Designing a minibinder for chemosensory protein A 86a

The target is chemosensory protein A 86a, from the melanogaster group.

Target sequence: MLKYTVLVLLIGIPKLLLQAQMSYEAIFVSVTSEENSKPFDLSNLRLIGRERILNGTFEILEDLDDEHFQISVEIYTNPARDGNYKLLPMSVPRQGVCTFFKKYGFYFRDCIKNGINTDLFLNTTSCLFPKGHYYLKNVTINVQNWPKIMQRGLCRHIAFFYKNNVPMGSYNLTSSIEDRAPNFNLRPL

Starting binder: MSEEARDAIEMFVPFAPEGDEERSEKTYKMLLEQLKEYGVDVSDDEILDYILEIGGEEHAEAFLRAL

Modelled complex:
């Protein structure tokens, strides 16, 4: 009897672990900004080590709300990794910053958790990003909520920020989308 | 419809730019090319129905133009 119980548990655990793994990973290559960009100051953020961990401090220079602040995003790809970036038809059209984080936040929410990776706290009743100094700690890209099918290569997201529809700055995130190692990592928990 | 097809559609719909007919059409052409490249078994009608459900009429019309 005990042998059958142990066997059933062992069979079940590996299947659950395999279902959680993506065939690819995403790694930070660079996080940069246009000179004098607002509403963020990212100048004290660093990519650290071979794992490219995003770490340091950032500033929000004024209270960000949906009424006054907008964001748009353009997406470029370089699948050949040869410096030839191509603009994708996919984009995020200009919209309020709070509307943007409500709609797209699930792509990065698990990388940047309050009390673990940051001290930035959002008001749950209204979306407001308060002016202040904040930290980022141990931030890596988590693709768990990303599609199972993803083009490999370099990917560049350029976020443009607006105050009352007037451009105030831009921020450039470059990442590398890479195949995960072919052997399954069936580690005991 | 398969989980792979659903996941792909759910990724593309938010990034098909509303109010831009040319880019939204091209975005759905890219979805179709990606589904074909990876051998995802899904019909155009299944894709259309799901796009309409999660994205609404503007997105469904963009997908129809991409066919």
């Amino acid at each position: 009897m005990l042998k059958y119980t142990v066997l059933v548990l062992l069979i079940g655990i590996p299947k659950l672990l395999l279902q959680a793994q993506m065939s690819y990973e995403a790694i930070f290559v660079s996080v940069t900004s246009e000179e004098n960009s607002k509403p963020f100051d990212l100048s004290n953020l660093r990519l650290i080590g071979r794992e490219r961990i995003l770490n340091g401090t950032f500033e929000i220079l004024e209270d960000l709300d949906d009424e006054h602040f907008q964001i748009s995003v353009e997406i470029y790809t370089n699948p050949a990794r040869d410096g030839n970036y191509k603009l994708l038809p996919m984009s995020v059209p200009r919209q309020g910053v709070c509307t943007f984080f409500k709609k797209y936040g699930f792509y990065f929410r698990d990388c940047i958790k309050n009390g673990i990776n940051t001290d930035l706290f959002l008001n749950t009743t209204s979306c407001l990003f308060p002016k202040g100094h904040y930290y980022l700690k141990n931030v890596t890209i988590n693709v768990q909520n990303w599609p199972k099918i993803m083009q490999r290569g370099l990917c560049r997201h350029i976020a443009f920020f607006y105050k009352n529809n007037v451009p105030m700055g831009s921020y450039n995130l470059t990442s590398s989308i890479e195949d995960r190692a072919p052997n399954f990592n069936l580690r005991p928990l | 419809m398969s989980e792979e097809a659903r996941d792909a559609i759910e990724m593309f719909v938010p990034f098909a730019p509303e109010g831009d007919e040319e880019r939204s059409e091209k975005t759905y052409k890219m979805l179709l090319e990606q589904l074909k490249e990876y051998g995802v078994d899904v019909s155009d009608d299944e894709i259309l129905d799901y796009i309409l459900e999660i994205g609404g009429e503007e997105h469904a019309e963009a997908f129809l133009r991409a066919l």

All structures and binding effects described here are inferred by computation rather than observed in experiments.

Problem: Is the F12L/Q34P mutant of the starting binder worth pursuing?

Solution: No, it is predicted to bind far worse. In the starting binder, F12 on the first helix rests against target M90, and Q34 on the second meets target I149. The mutant cannot be placed reliably on the target. Proline lacks the backbone NH a helix needs, so Q34P may distort the scaffold, though F12L could also contribute.

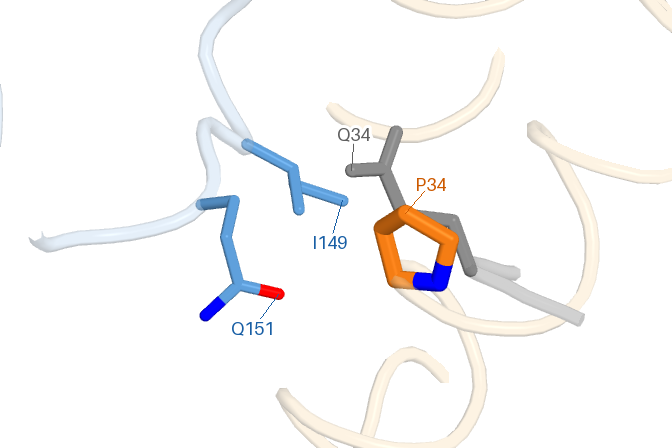
Q34P beside target I149 and Q151, with the old side chain gray, the new one orange and target residues blue. Only one of the repeated predictions is pictured each time, with dashes for its possible hydrogen bonds; the discussion ignores those that don't recur across predictions.

Problem: What consequence does F15N/T27F/V40I have for binding?

Solution: Predicted binding becomes far weaker, with no dependable bound arrangement. Binder F15 normally nestles among target I75, M90, V92, Y104 and Y107, while its backbone hydrogen-bonds to target S91. Binder T27 hydrogen-bonds to the backbone of target P89 and M90, and loop residue V40 grazes target I149. Small, polar asparagine probably suits the hydrophobic pocket poorly, and phenylalanine cannot replace threonine's hydroxyl.

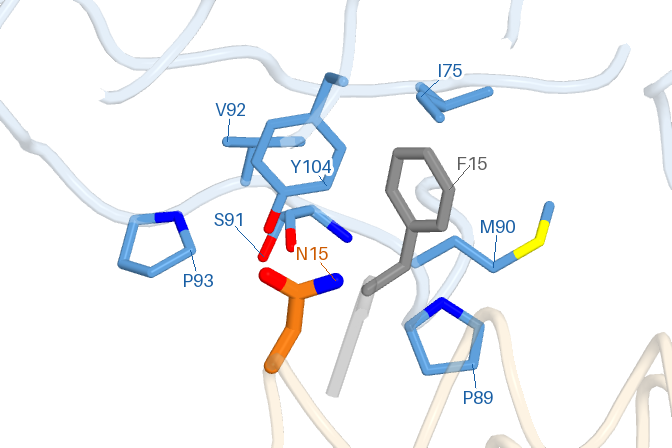
F15N among target residues including I75, M90, V92 and Y104.

Problem: Does D7E/K26A disrupt association with the target?

Solution: No, it is predicted to promote association and becomes the running best. Binder D7 only brushes target P147 and K148. The longer E7 lies against P147, forms a salt bridge with K148 and hydrogen-bonds to its backbone. Binder A26 retains the lysine's contact with target P89. Glutamate's reach may help, but either substitution could be responsible.

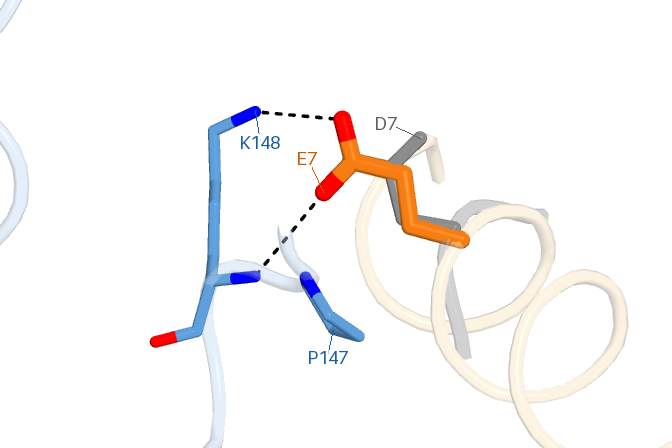
D7E beside target P147 and K148.

Problem: Does A8L/F15Y/R23E represent an improvement in binding?

Solution: No, the prediction is a large regression, and the binder's placement is uncertain. Binder A8 has no consistent target contact, but R23 on the second helix forms a salt bridge with target E74 and hydrogen-bonds to the backbone of target L88, P89 and M90. Reversing that charge probably creates repulsion. The hydroxyl added at binder position 15 may also fit its pocket poorly.

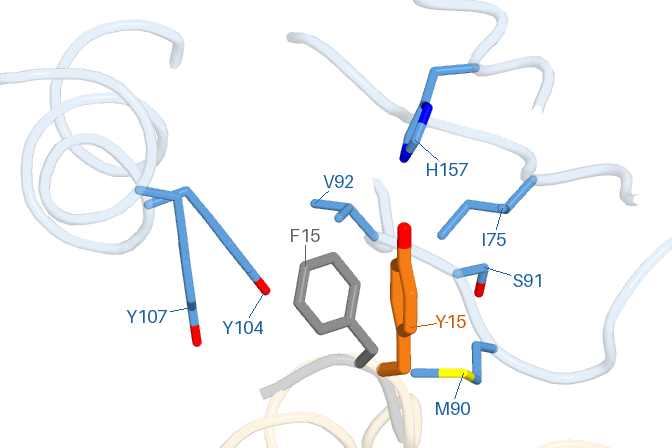
F15Y, laid onto the earlier design's pose, near target I75, M90, V92, Y104 and Y107.

Problem: Is E4R/R23K/Q34N worth pursuing?

Solution: No, it is expected to bind far worse, and no trustworthy complex emerges. Lysine keeps the charge of binder R23 but lacks the branched guanidinium group that can bond to target E74 and the nearby backbone together. Alternatively, E4R may repel target K148, or the shorter, less helix-friendly asparagine at binder position 34 may lose touch with target I149.

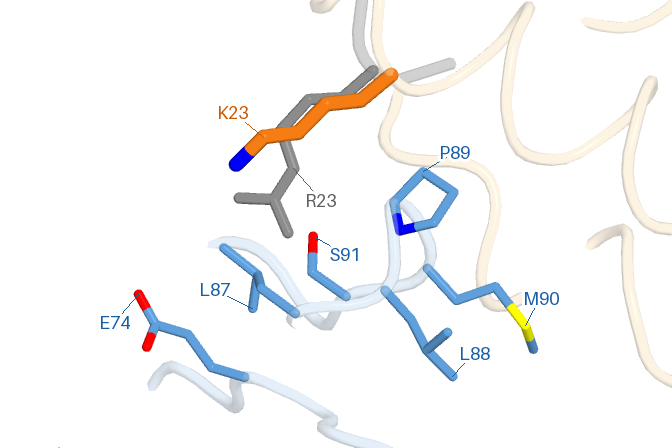
R23K beside target E74 and the loop from L87 to S91.

Problem: What consequence does M11F/Q34L have for binding?

Solution: Predicted binding becomes stronger, and both substitutions join the running best. Binder M11 touches target Y107 and P147, whereas the ring of F11 also reaches target M90 and M150. Binder L34 keeps the contact with target I149, now through a nonpolar side chain. Elsewhere, binder A8 meets I149 and binder Y38 hydrogen-bonds to target R152, although F15 loses contact with Y107. Better hydrophobic coverage plausibly explains the pair's gain.

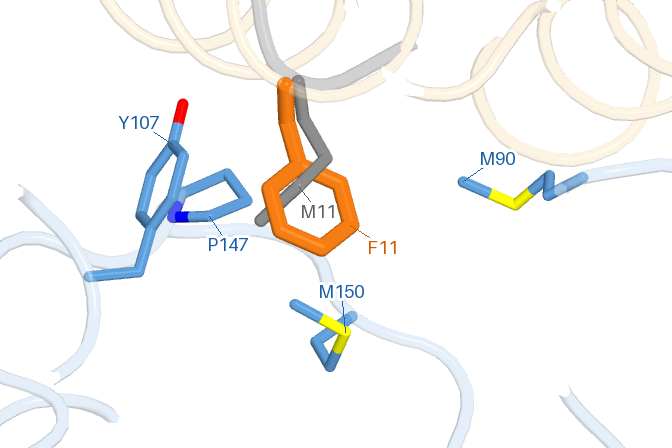
M11F among target M90, Y107, P147 and M150.

Problem: Does F12Q/P17E disrupt association?

Solution: Yes, severe disruption is predicted, leaving no credible binding arrangement. In the running best, binder F12 covers target M90, and P17, in the loop after the first helix, sits against target P93. Both nonpolar contacts receive polar replacements, and losing proline may also loosen the loop.

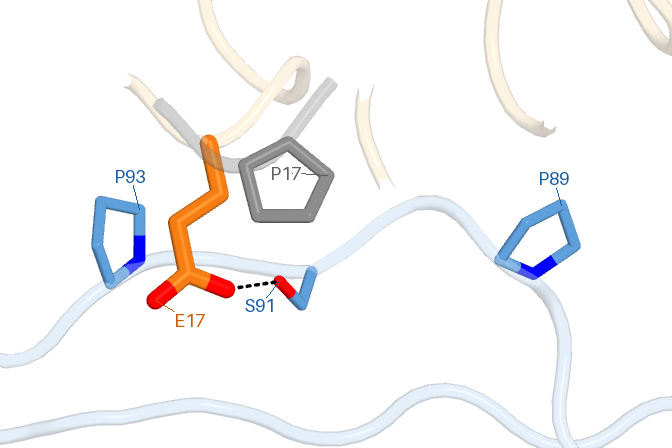
P17E near target P89, S91 and P93.

Problem: Does P14D/F15N improve binding?

Solution: No, it is a large predicted regression. Binder P14 leans on target Y104 and makes a backbone hydrogen bond to it, while D14 merely skims target K103 and Y107. Binder N15 retains only M90 from the target pocket and loses the S91 backbone bond. Binder R23 also loses its salt bridge to target E74. Vacating the pocket may unsettle the neighboring contacts.

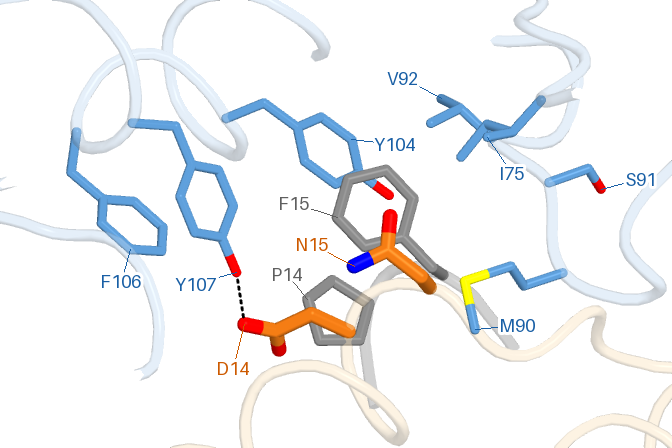
P14D/F15N near target I75, M90, V92, Y104 and Y107.

Problem: Is F12L/E18D/L35Y worth pursuing?

Solution: No, it is predicted to bind far worse. Binder L12 still touches target M90, while positions 18 and 35 give up only marginal contacts, with target P93 and K103 and with I149, respectively. These local changes hardly explain the drop. However, binder R23 loses its bridge to target E74 and binder T27 its bond to target P89, suggesting an indirect shift.

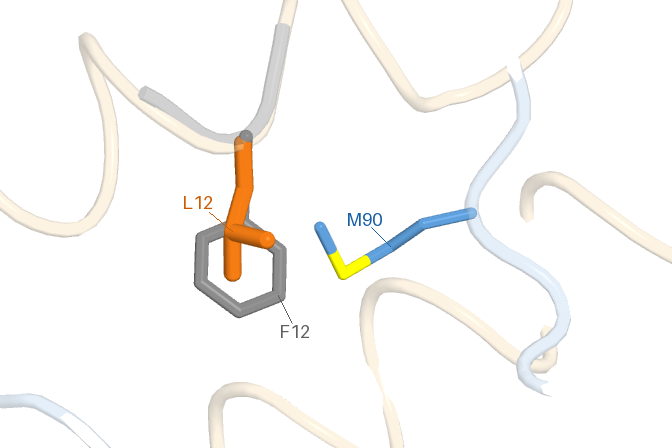
F12L beside target M90.

Problem: What consequence does E7R/F15K/V40M have for binding?

Solution: Binding is computed to become far weaker. Binder R7 trades glutamate's salt bridge with target K148 for backbone bonds to target Q144 and W146. Binder K15 keeps M90 and the S91 bond but loses target I75, V92 and Y104, and binder M40 loses target I149. A charged side chain probably makes a poor occupant of the phenylalanine's pocket.

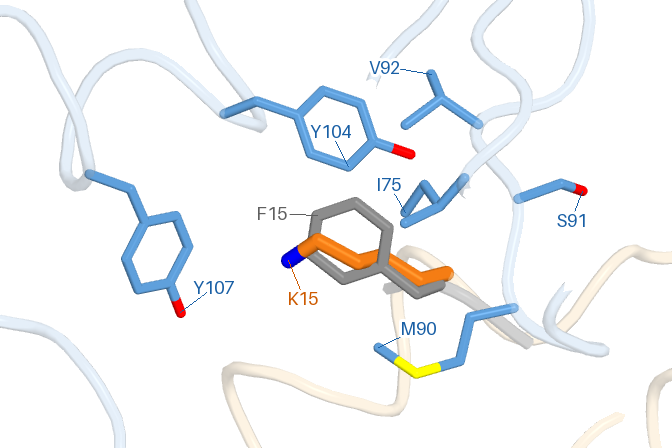
F15K among target I75, M90, S91, V92, Y104 and Y107.

Problem: Does E7R/F12M/F15A disrupt association?

Solution: Yes, predicted association weakens. Binder R7 again bonds to the backbone of target Q144 and W146, and it brings a like charge close to target K148. Binder M12 preserves contact with target M90. Binder A15 keeps the backbone bond to target S91 but no longer reaches I75, V92 or Y104, which suggests that this bond cannot compensate for a missing ring.

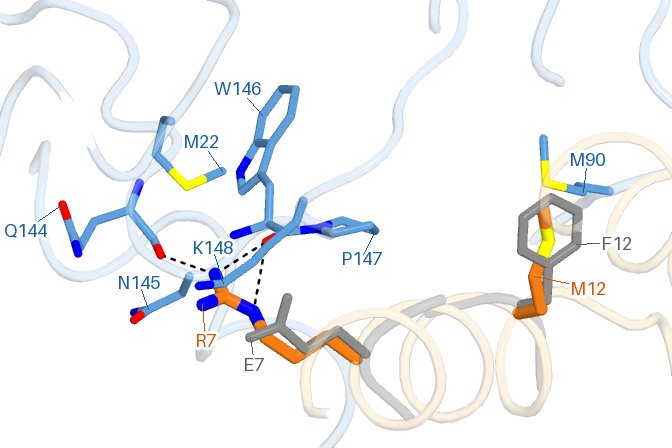
E7R/F12M near target M90, Q144, W146 and K148, among others.

Problem: Does E7D/T27S/I54V represent an improvement?

Solution: No, predicted binding is about the same, so the running best stands. Binder D7 keeps the salt bridge with target K148 but loses the backbone bond. Binder S27 still bonds to the backbone of target M90, while giving up threonine's packing there and its bond to P89. Position 54, on the third helix, makes no lasting target contact. Charge at 7 and a hydroxyl at 27 may matter more than exact size.

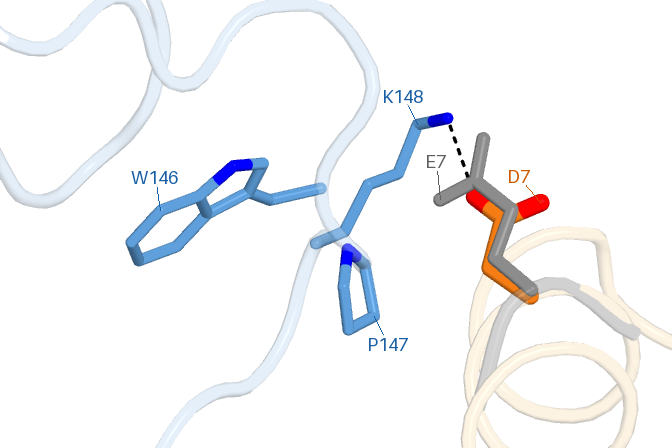
E7D beside target W146, P147 and K148.

Problem: Is E3D/F12Y worth pursuing?

Solution: Not for binding, which is predicted to be essentially unchanged, and neither substitution is kept. Either acid at binder position 3 only grazes target K148. Binder Y12 rests against target M90 as phenylalanine does, so this site appears to tolerate a hydroxyl when the ring remains.

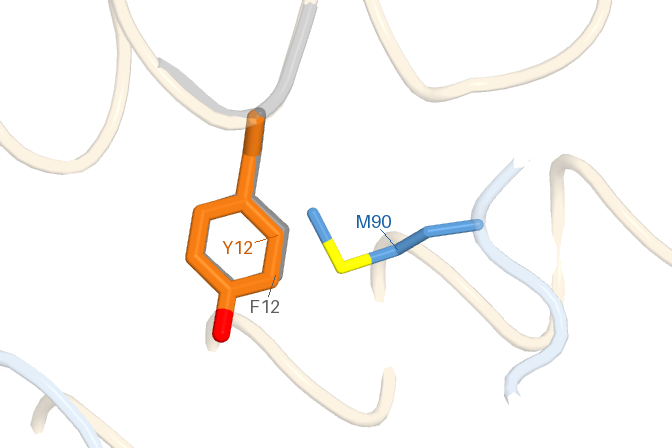
F12Y beside target M90.

Problem: What consequence does P14D/Y28F/Y38F have for binding?

Solution: Predicted binding becomes stronger, and this mutant takes over as the running best. Binder D14 keeps proline's backbone bond to target Y104 and now touches and hydrogen-bonds to target Y107. Binder F38 exchanges tyrosine's hydrogen bonds to target M150 and R152 for packing against both, and retains I149. Position 28 has no consistent target contact with either ring. The credit cannot be divided, but aspartate's fit here points to F15N as the likelier liability in P14D/F15N.

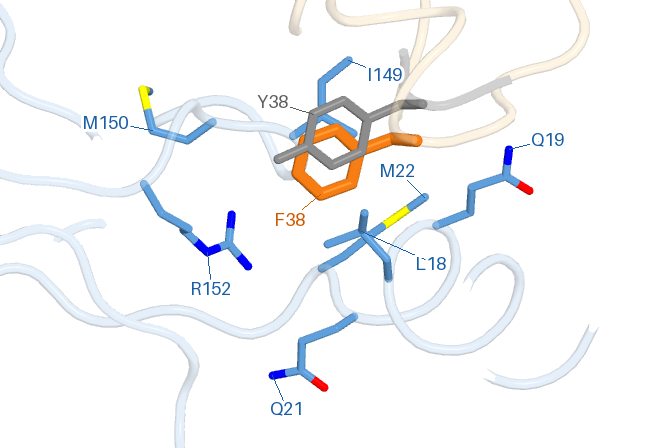
Y38F near target residues including I149, M150 and R152.

Problem: Does F11A/F12E/E18S disrupt association?

Solution: Yes, it is predicted to weaken it greatly. Binder A11 keeps target P147 but loses M90, Y107 and M150. Binder E12 scarcely reaches M90, and S18 loses glutamate's faint contacts with target P93 and K103. Binder R23 and T27 lose their bonds to the M90 backbone, and R23 its bridge to target E74. Removing both rings probably undermines the hydrophobic center of the interface.

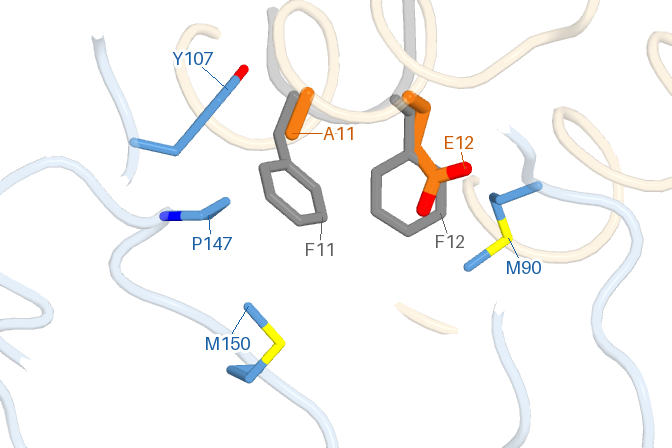
F11A/F12E near target M90, Y107, P147 and M150.

The best design overall carries D7E/M11F/P14D/K26A/Y28F/Q34L/Y38F. It is predicted to bind far better than the starting binder, with a confidently modelled interface.

Final binder: MSEEAREAIEFFVDFAPEGDEERSEATFKMLLELLKEFGVDVSDDEILDYILEIGGEEHAEAFLRAL

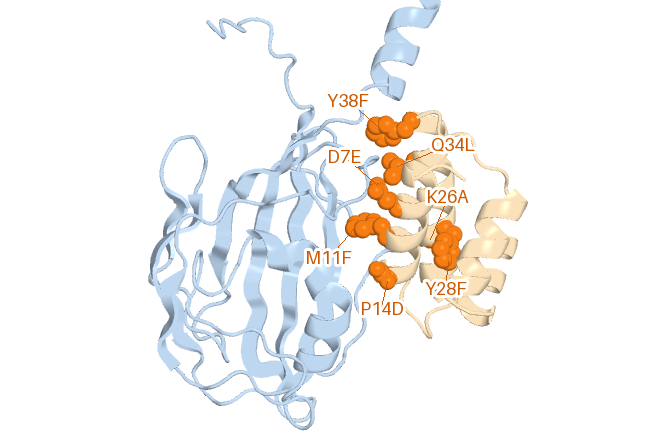
The final complex, with the target pale blue, the binder pale orange and side chains that differ from the start as orange spheres.

For this target, the predictions favor an aromatic cluster around target M90: binder F15 in the pocket lined by I75, V92, Y104 and Y107, binder F11 spanning toward P147 and M150, and phenylalanine or tyrosine at binder position 12. They also favor nonpolar L34 and F38 on the binder against target I149 and M150, and binder P17 against target P93.

Around this core, they favor binder R23 to engage target E74 and the L88 to M90 backbone, a small hydroxyl side chain at binder position 27, and an acid at binder position 7 facing target K148. Aspartate suits binder position 14, beside target Y107, when F15 is present.

The predictions argue against shrinking the aromatic cluster or making it polar, replacing R23, facing K148 with a positive charge, or putting proline within the second helix. Since every mutant combines substitutions, these preferences are inferences from recurring patterns and modelled contacts.